The site on this target, an HTH merR-type domain-containing protein from Alphaproteobacteria, posed a problem of mixed chemistry. It was rich in arginine, yet set a tryptophan, a leucine and several acidic side chains among those positive charges. A binder had to accommodate them all on one face.

Target sequence: MSTTTDAARPASLSIGALAGRSGCKRQTIRWYEEIGMLPEAARTEGGHRVYGPQHLARLEFIRHARGLGFPLDDIRTLLDLSGQPGRSCDEVHEIGARLLDAVDARMRRLAAVREELHRIVASCTTGGPAASCRILDALADHHHDGCAAQSDTGAVG

The starting design, a 67-residue minibinder: GGDEDDDDDEDDDEFFRRMKRLFEEYKRLIRRGEITKEEARRLMRREFPDFDPDDFEDIFDDFFDPL

Folding the sequences together gives this model.
């Protein structure tokens, strides 16, 4: 009751205000709190959650790292390391290098698909509709050759 | 007036505790071979239909890393 809620604490945020400023949905913020990615919120005398600039900065960090493709477990490790300035940067570098290697591997696989499509399209001779049938022949042949190099193909319908 | 936010906070606490508990339960069932990861996804989506679908999928995949 005697606490001043004015300019002395201008960075106090409700969950709605935190969501608006961070661009994260309320449910996502609450989930990160539940799993320990955000610090537990303080409470007002009325029992409402209160967040501060530390929460906003951490949430912005999480969103940026997820946008780059880091999995949540790696983001948790990066957050822990950022809070320990005495720790070596080698672990941070290793996490980033693993992600870069994964991206490079995906790019190489896409490049192989691109080369295959170039070959298939190039097998079509110029001319009328009869020449276009060569693409279908190339597709029917190819799945024999590629079985050793096929990725997981993934989708089960 | 100030009714709206109080109810949301109360419901959200139990909602996320239940969600975490079900994630842990389904992880156990997957390990025992009693359900598949895809069955767990369907069951969790049905239990929590109001959760943002994009956020759900990301969180689900991260929690159930490749077996």
């Amino acid at each position: 009751m005697s606490t001043t809620t004015d300019a002395a604490r201008p960075a106090s945020l409700s969950i709605g205000a935190l969501a608006g400023r961070s661009g994260c949905k309320r449910q996502t913020i609450r989930w990160y709190e539940e799993i320990g990615m955000l610090p537990e919120a303080a409470r007002t005398e009325g029992g409402h959650r209160v967040y501060g600039p530390q929460h906003l900065a951490r949430l912005e960090f999480i969103r940026h790292a997820r946008g780059l493709g880091f999995p949540l477990d790696d983001i948790r490790t990066l957050l822990d390391l950022s809070g320990q300035p005495g720790r070596s940067c080698d672990e941070v570098h290793e996490i980033g290098a693993r992600l870069l290697d994964a991206v490079d591997a995906r790019m190489r696989r896409l490049a192989a698909v691109r080369e295959e499509l170039h070959r298939i399209v190039a097998s079509c001779t110029t001319g009328g509709p009869a020449a276009s049938c060569r693409i279908l022949d190339a597709l029917a042949d190819h799945h024999h050759d590629g079985c050793a190099a096929q990725s997981d193909t993934g989708a089960v319908g | 007036g100030g009714d709206e936010d109080d109810d949301d906070d109360e419901d959200d606490d139990e909602f996320f505790r239940r969600m975490k508990r079900l994630f842990e339960e389904y992880k156990r069932l997957i390990r025992r071979g009693e359900i598949t990861k895809e069955e767990a996804r369907r069951l969790m989506r049905r239990e929590f239909p109001d959760f943002d679908p994009d956020d759900f999928e990301d969180i689900f995949d991260d929690f159930f890393d490749p077996l």

All structures and outcomes here were computed, with predicted complexes judged at their interface, and none was measured. Each design was made from the current lead, initially the starting sequence, and compared with it.

With phenylalanine 16 to asparagine in place, the target was predicted to be engaged less well. In the binder's first helix, Phe16 had rested against the target's Gln27, Arg30, Trp31 and Glu34. The variant gave no reliable pose, so any explanation was tentative, but a polar amide was probably a poor cover for that surface.

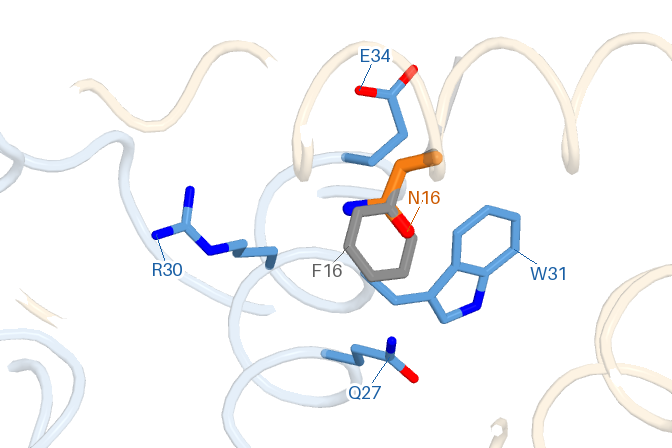
Phenylalanine 16 to asparagine, with the old side chain gray, the new one orange and the target's Gln27, Arg30, Trp31 and Glu34 blue. Here and below, any dashes link polar atoms that lie close in one sampled model; some don't hold up in repeat predictions, and the text doesn't count them.

For phenylalanine 51 to tyrosine, the predicted verdict was an equivalent binder. Either ring at this loop position lay against the target's Gln27. The pose shifted, binder Asp58 traded the target's Arg66 for Lys25, and binder Asp52 lost its salt bridge to Lys25, with no net benefit.

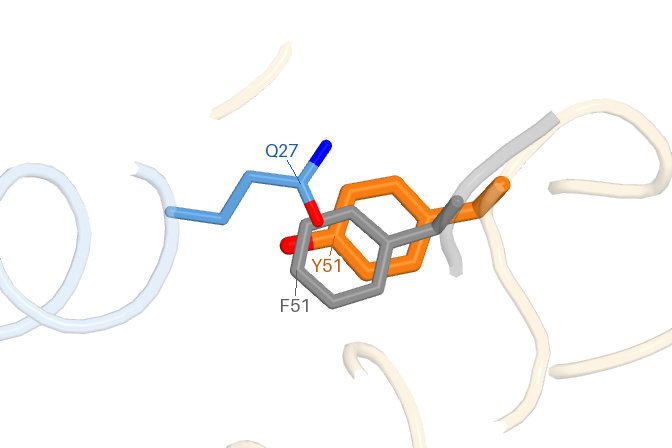
Phenylalanine 51 to tyrosine by the target's Gln27, with the old binder laid onto the new pose.

Carrying aspartate 55 to histidine, the binder was expected to bind as before. This third-helix residue gave up a hydrogen bond to the target's Thr28 and leaned on its Lys25 instead. A new salt bridge from binder Lys27 to target Asp73 may have offset the loss.

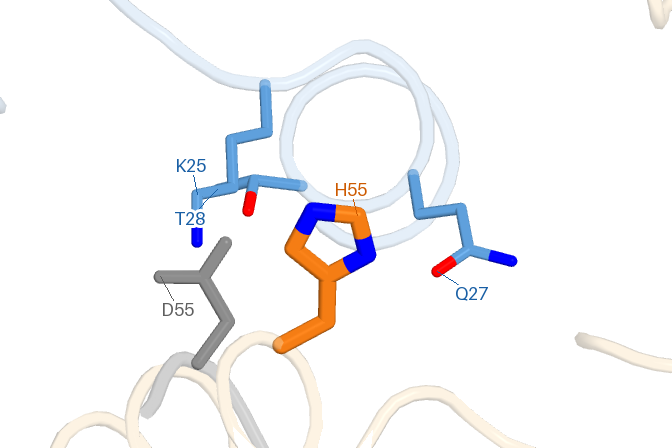
Aspartate 55 to histidine beside the target's Lys25, Gln27 and Thr28.

With aspartate 5 to proline and phenylalanine 51 to methionine, modelled binding improved, and both were carried forward. In the opening loop, Asp5 had only grazed the target's His48, and proline made no lasting contact. Met51 took over the packing against target Gln27, while binder Asp52 lost its bridge to target Lys25. The contacts did not explain the gain, and neither substitution could be credited alone.

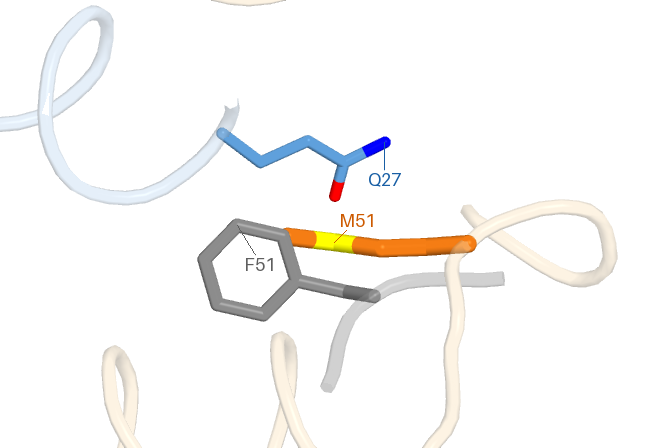
Phenylalanine 51 to methionine next to the target's Gln27.

The design with phenylalanine 16 to valine was a stronger predicted hit and became the current lead. Valine kept the target's Arg30, Trp31 and Glu34, leaving its Gln27 to binder Phe15. As the pose shifted, binder Asp12 moved its salt bridge from target Arg30 to Arg26, and binder Asp9 hydrogen-bonded to target His48, although binder Asp13 lost target Arg43. Taken with the asparagine result, this suggested that position 16 needed nonpolar character more than size.

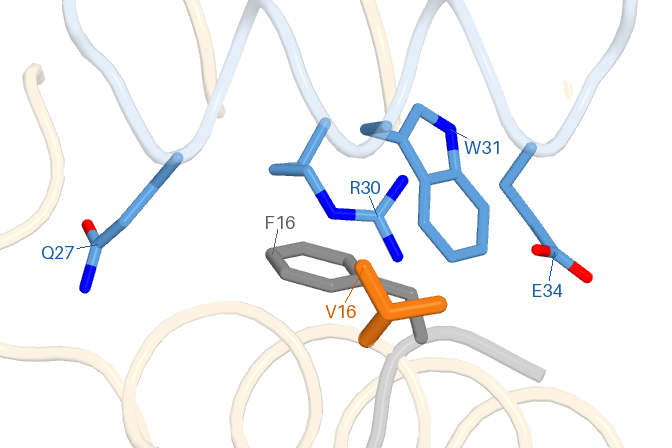
Phenylalanine 16 to valine among the target's Gln27, Arg30, Trp31 and Glu34.

Once aspartate 6 to serine was in place, predicted engagement matched that of the current lead. Asp6, in the opening loop, had touched the target's His48, whereas serine found no steady partner. That contact appeared dispensable.

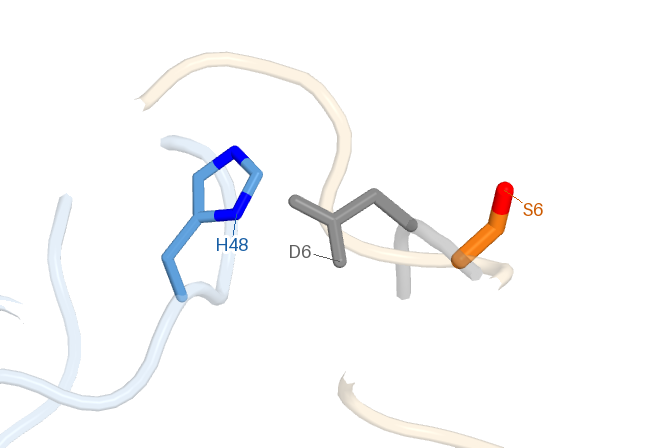
Aspartate 6 to serine near the target's His48.

For aspartate 55 to alanine with isoleucine 59 to glutamate, the computed verdict was an impaired binder. Asp55 had bonded to the target's Thr28 and Arg66, while alanine simply lay against its Tyr32. Ile59, also in the third helix, had packed against target Trp31, but glutamate held no stable contact. Binder Val16 also lost that tryptophan. Either the missing polar bonds or the reduced nonpolar cover could have been responsible.

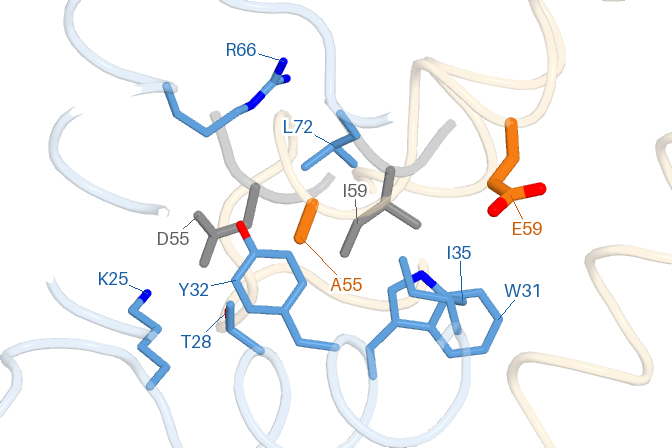
Aspartate 55 to alanine and isoleucine 59 to glutamate, with target residues including Thr28, Trp31, Tyr32 and Arg66.

Given isoleucine 59 to alanine, the binder was predicted to bind far less readily. Alanine still reached the target's Trp31, but a methyl group offers an indole much less surface than isoleucine does. As with glutamate, the likely cost was the loss of nonpolar bulk against the ring.

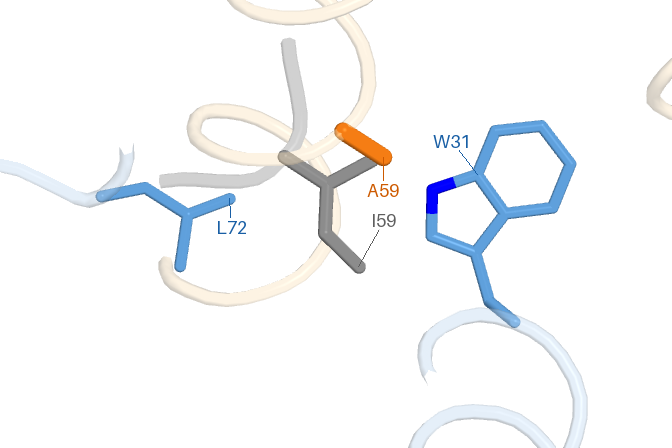
Isoleucine 59 to alanine beside the target's Trp31 and Leu72.

With methionine 51 to glutamine, predicted binding weakened sharply. Met51 had by then only brushed the target's Gln27, and glutamine gained a hydrogen bond to its Thr28, though binder Asp65 came close to the like charge of target Asp73. These changes hardly explained so large a drop. Since phenylalanine, tyrosine and methionine had all been tolerated, the loop may have needed a largely hydrophobic residue here.

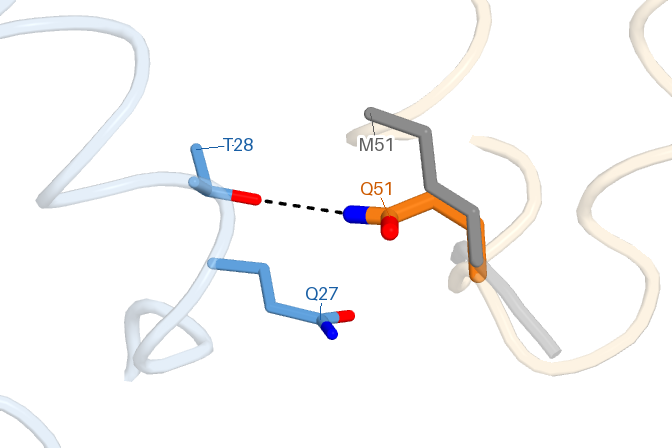
Methionine 51 to glutamine near the target's Gln27 and Thr28.

The design with phenylalanine 23 to arginine and aspartate 52 to glutamate was a weaker predicted hit. From the first helix, Phe23 had packed against the target's Trp31, which arginine scarcely reached. In the loop, Glu52 made fuller contact with target Lys25 than aspartate had, but binder Asp54 and Asp55 lost their bonds to target Arg66. Poorer cover of the tryptophan was a plausible cause, though the substitutions were not separated.

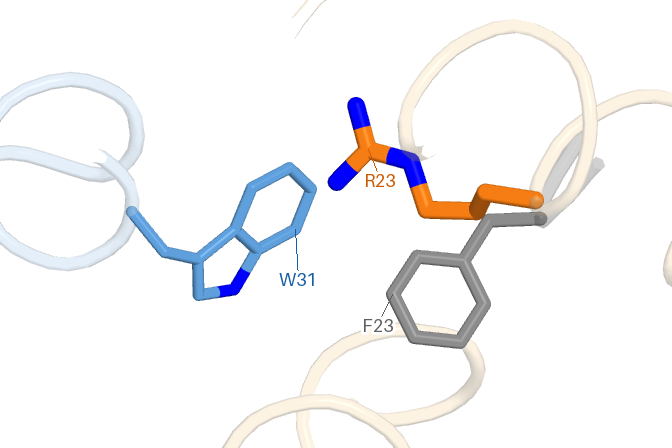
Phenylalanine 23 to arginine by the target's Trp31.

With aspartate 58 to asparagine in place, the target was engaged far less well in the model. Asp58, in the third helix, had formed a salt bridge with the target's Arg66 and rested on its Leu72. Asparagine made only glancing contact with either, perhaps because it kept a polar group beside the leucine without a charge to pair with the arginine.

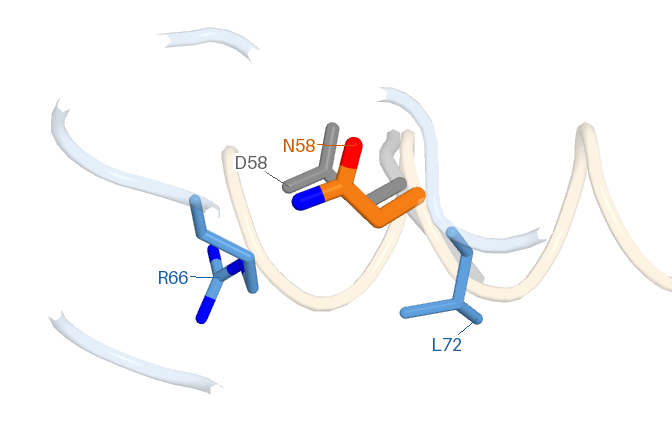
Aspartate 58 to asparagine beside the target's Arg66 and Leu72.

For aspartate 58 to alanine, the predicted verdict was an improved binder, which became the current lead. Alanine also gave up the bridge to the target's Arg66 but kept the packing on its Leu72. The missing charge alone therefore could not explain the asparagine result. A small nonpolar group probably suited the leucine better than either polar side chain.

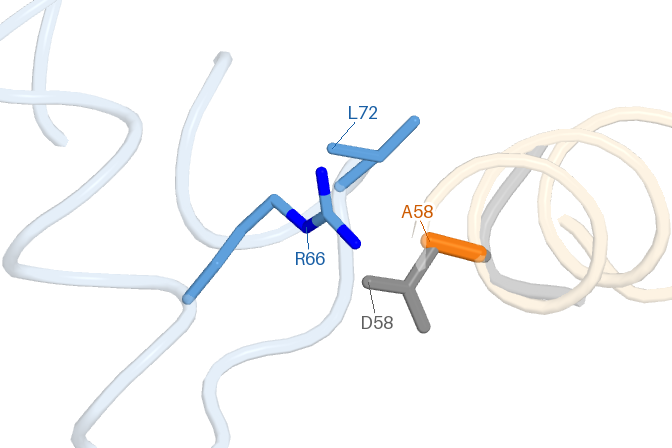
Aspartate 58 to alanine with the target's Arg66 and Leu72.

Carrying aspartate 13 to glutamate and lysine 20 to tyrosine, both in the first helix, the binder was expected to bind less readily. Glu13 preserved the salt bridges to the target's Arg30 and Arg49. Tyr20 stayed on target Trp31 but lost lysine's packing and salt bridge with target Glu34. That loss was the more visible suspect, although the longer acid could also have contributed.

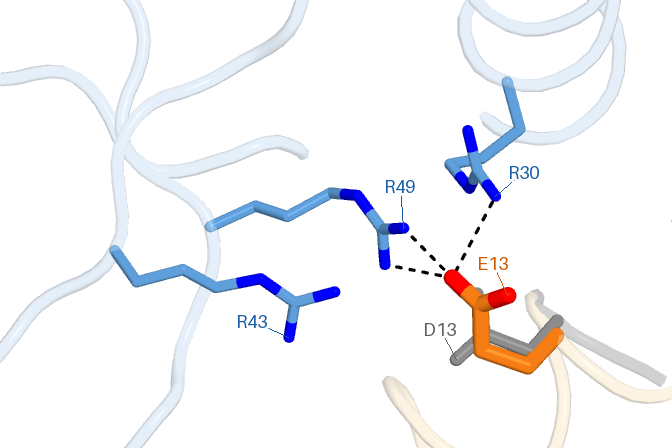
Aspartate 13 to glutamate near the target's Arg30, Arg43 and Arg49.

With aspartate 12 to arginine, computed binding fell steeply. Both side chains lay against the target's Arg30, but the salt bridge to its Arg26 disappeared. The reversal put a positive charge on the first helix beside these arginines, presumably turning attraction into repulsion.

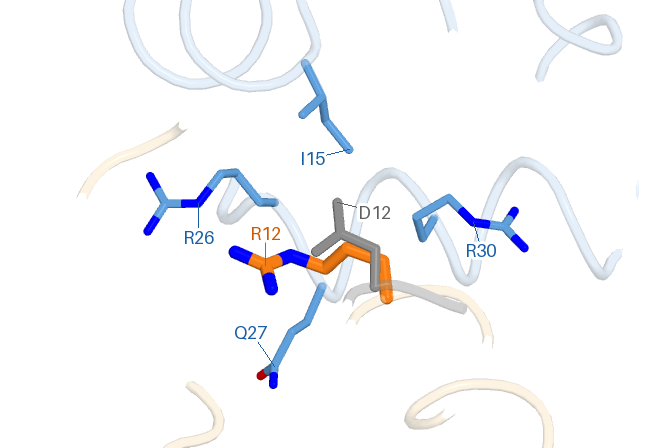
Aspartate 12 to arginine among the target's Ile15, Arg26, Gln27 and Arg30.

The design with aspartate 8 to glutamine was predicted to be a comparable hit, leaving the current lead in place. Early in the first helix, glutamine kept the packing against the target's Arg26 and replaced the salt bridge with a hydrogen bond. A neutral partner seemed sufficient, perhaps because binder Asp12 still supplied a negative charge.

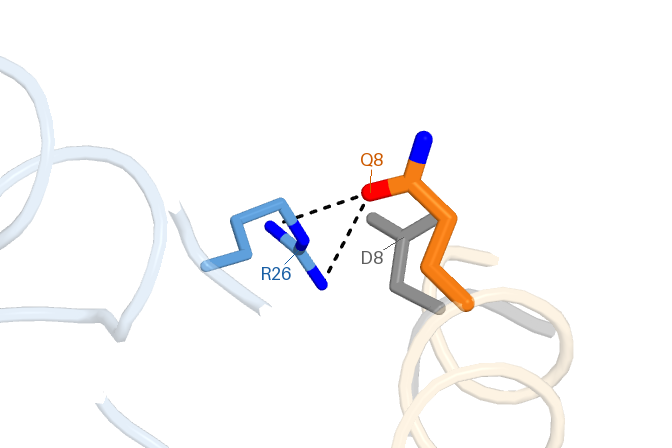
Aspartate 8 to glutamine beside the target's Arg26.

With aspartate 6 to serine made again, now alongside Ala58, predicted engagement was about the same. Asp6 had both packed against and hydrogen-bonded to the target's His48, and serine did neither consistently. Again, this loop contact seemed to add little.

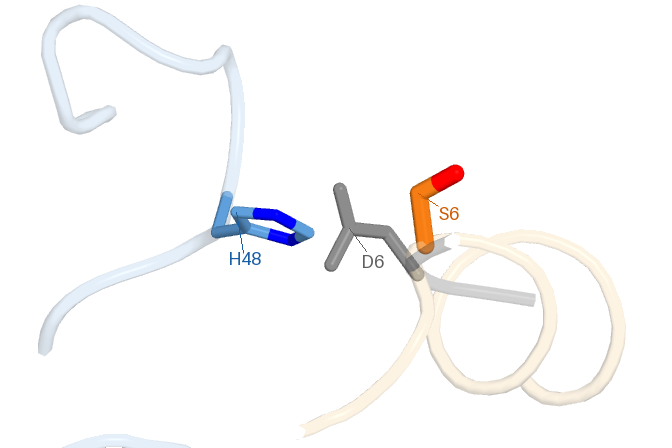
Aspartate 6 to serine with the target's His48.

For methionine 19 to tyrosine with aspartate 54 to glutamate, the modelled verdict was a greatly impaired binder. Position 54, in the third helix, kept its backbone hydrogen bond to the target's Arg66. In the first helix, Tyr19 packed on target Trp31 as methionine had, but binder Lys20 and Phe23 both lost that ring. The bulkier tyrosine may have crowded them out, although it was never tried alone.

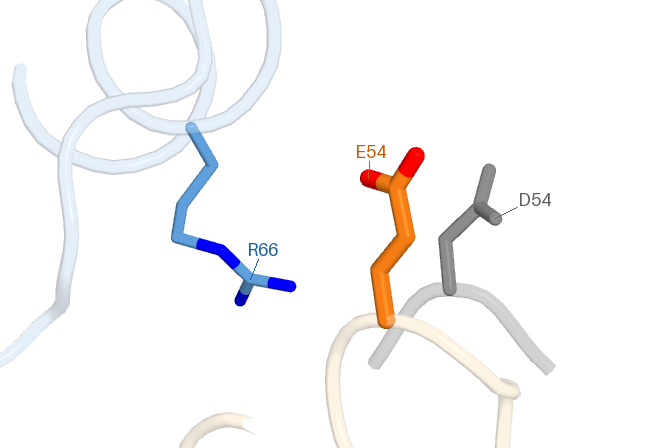
Aspartate 54 to glutamate near the target's Arg66.

The best design overall combined aspartate 5 to proline, phenylalanine 16 to valine, phenylalanine 51 to methionine and aspartate 58 to alanine. Its interface was modelled with confidence, and its predicted binding was far better than that of the starting design.

Final sequence: GGDEPDDDDEDDDEFVRRMKRLFEEYKRLIRRGEITKEEARRLMRREFPDMDPDDFEAIFDDFFDPL

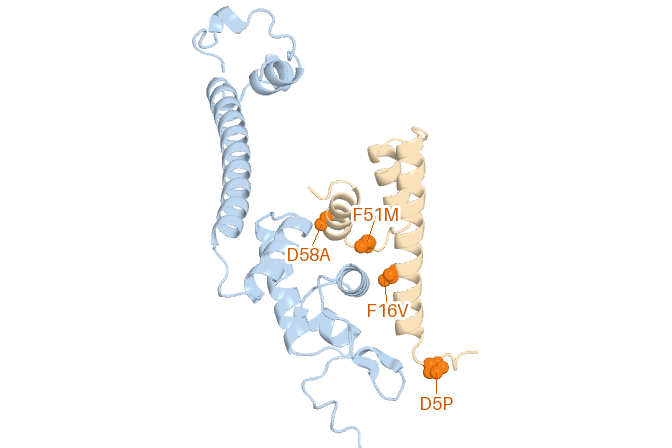
The whole final complex, with the target pale blue, the binder pale orange and side chains that differ from the start as orange spheres.

The predictions favored a binder that surrounded the target's Trp31 with nonpolar surface, supplied by Val16, Met19, Phe23 and Ile59. They also favored a small nonpolar residue at binder position 58, facing target Leu72, and a largely hydrophobic one at 51. Around that core, binder Asp12 and Asp13 met the target's Arg26, Arg30 and Arg49, and binder Lys20 paired with target Glu34. Binder positions 6 and 8 accepted neutral polar residues, and 55 accepted histidine in the starting design.

The clearest things to avoid were polar amides at binder positions 16, 51 and 58, shrinking Ile59, and a positive charge at 12. Paired substitutions also cautioned, less firmly, against charges at 23 or 59 and tyrosine at 19 or 20. Overall, the predictions favored acids facing the target's arginine cluster and closely fitted nonpolar side chains on its tryptophan and leucine.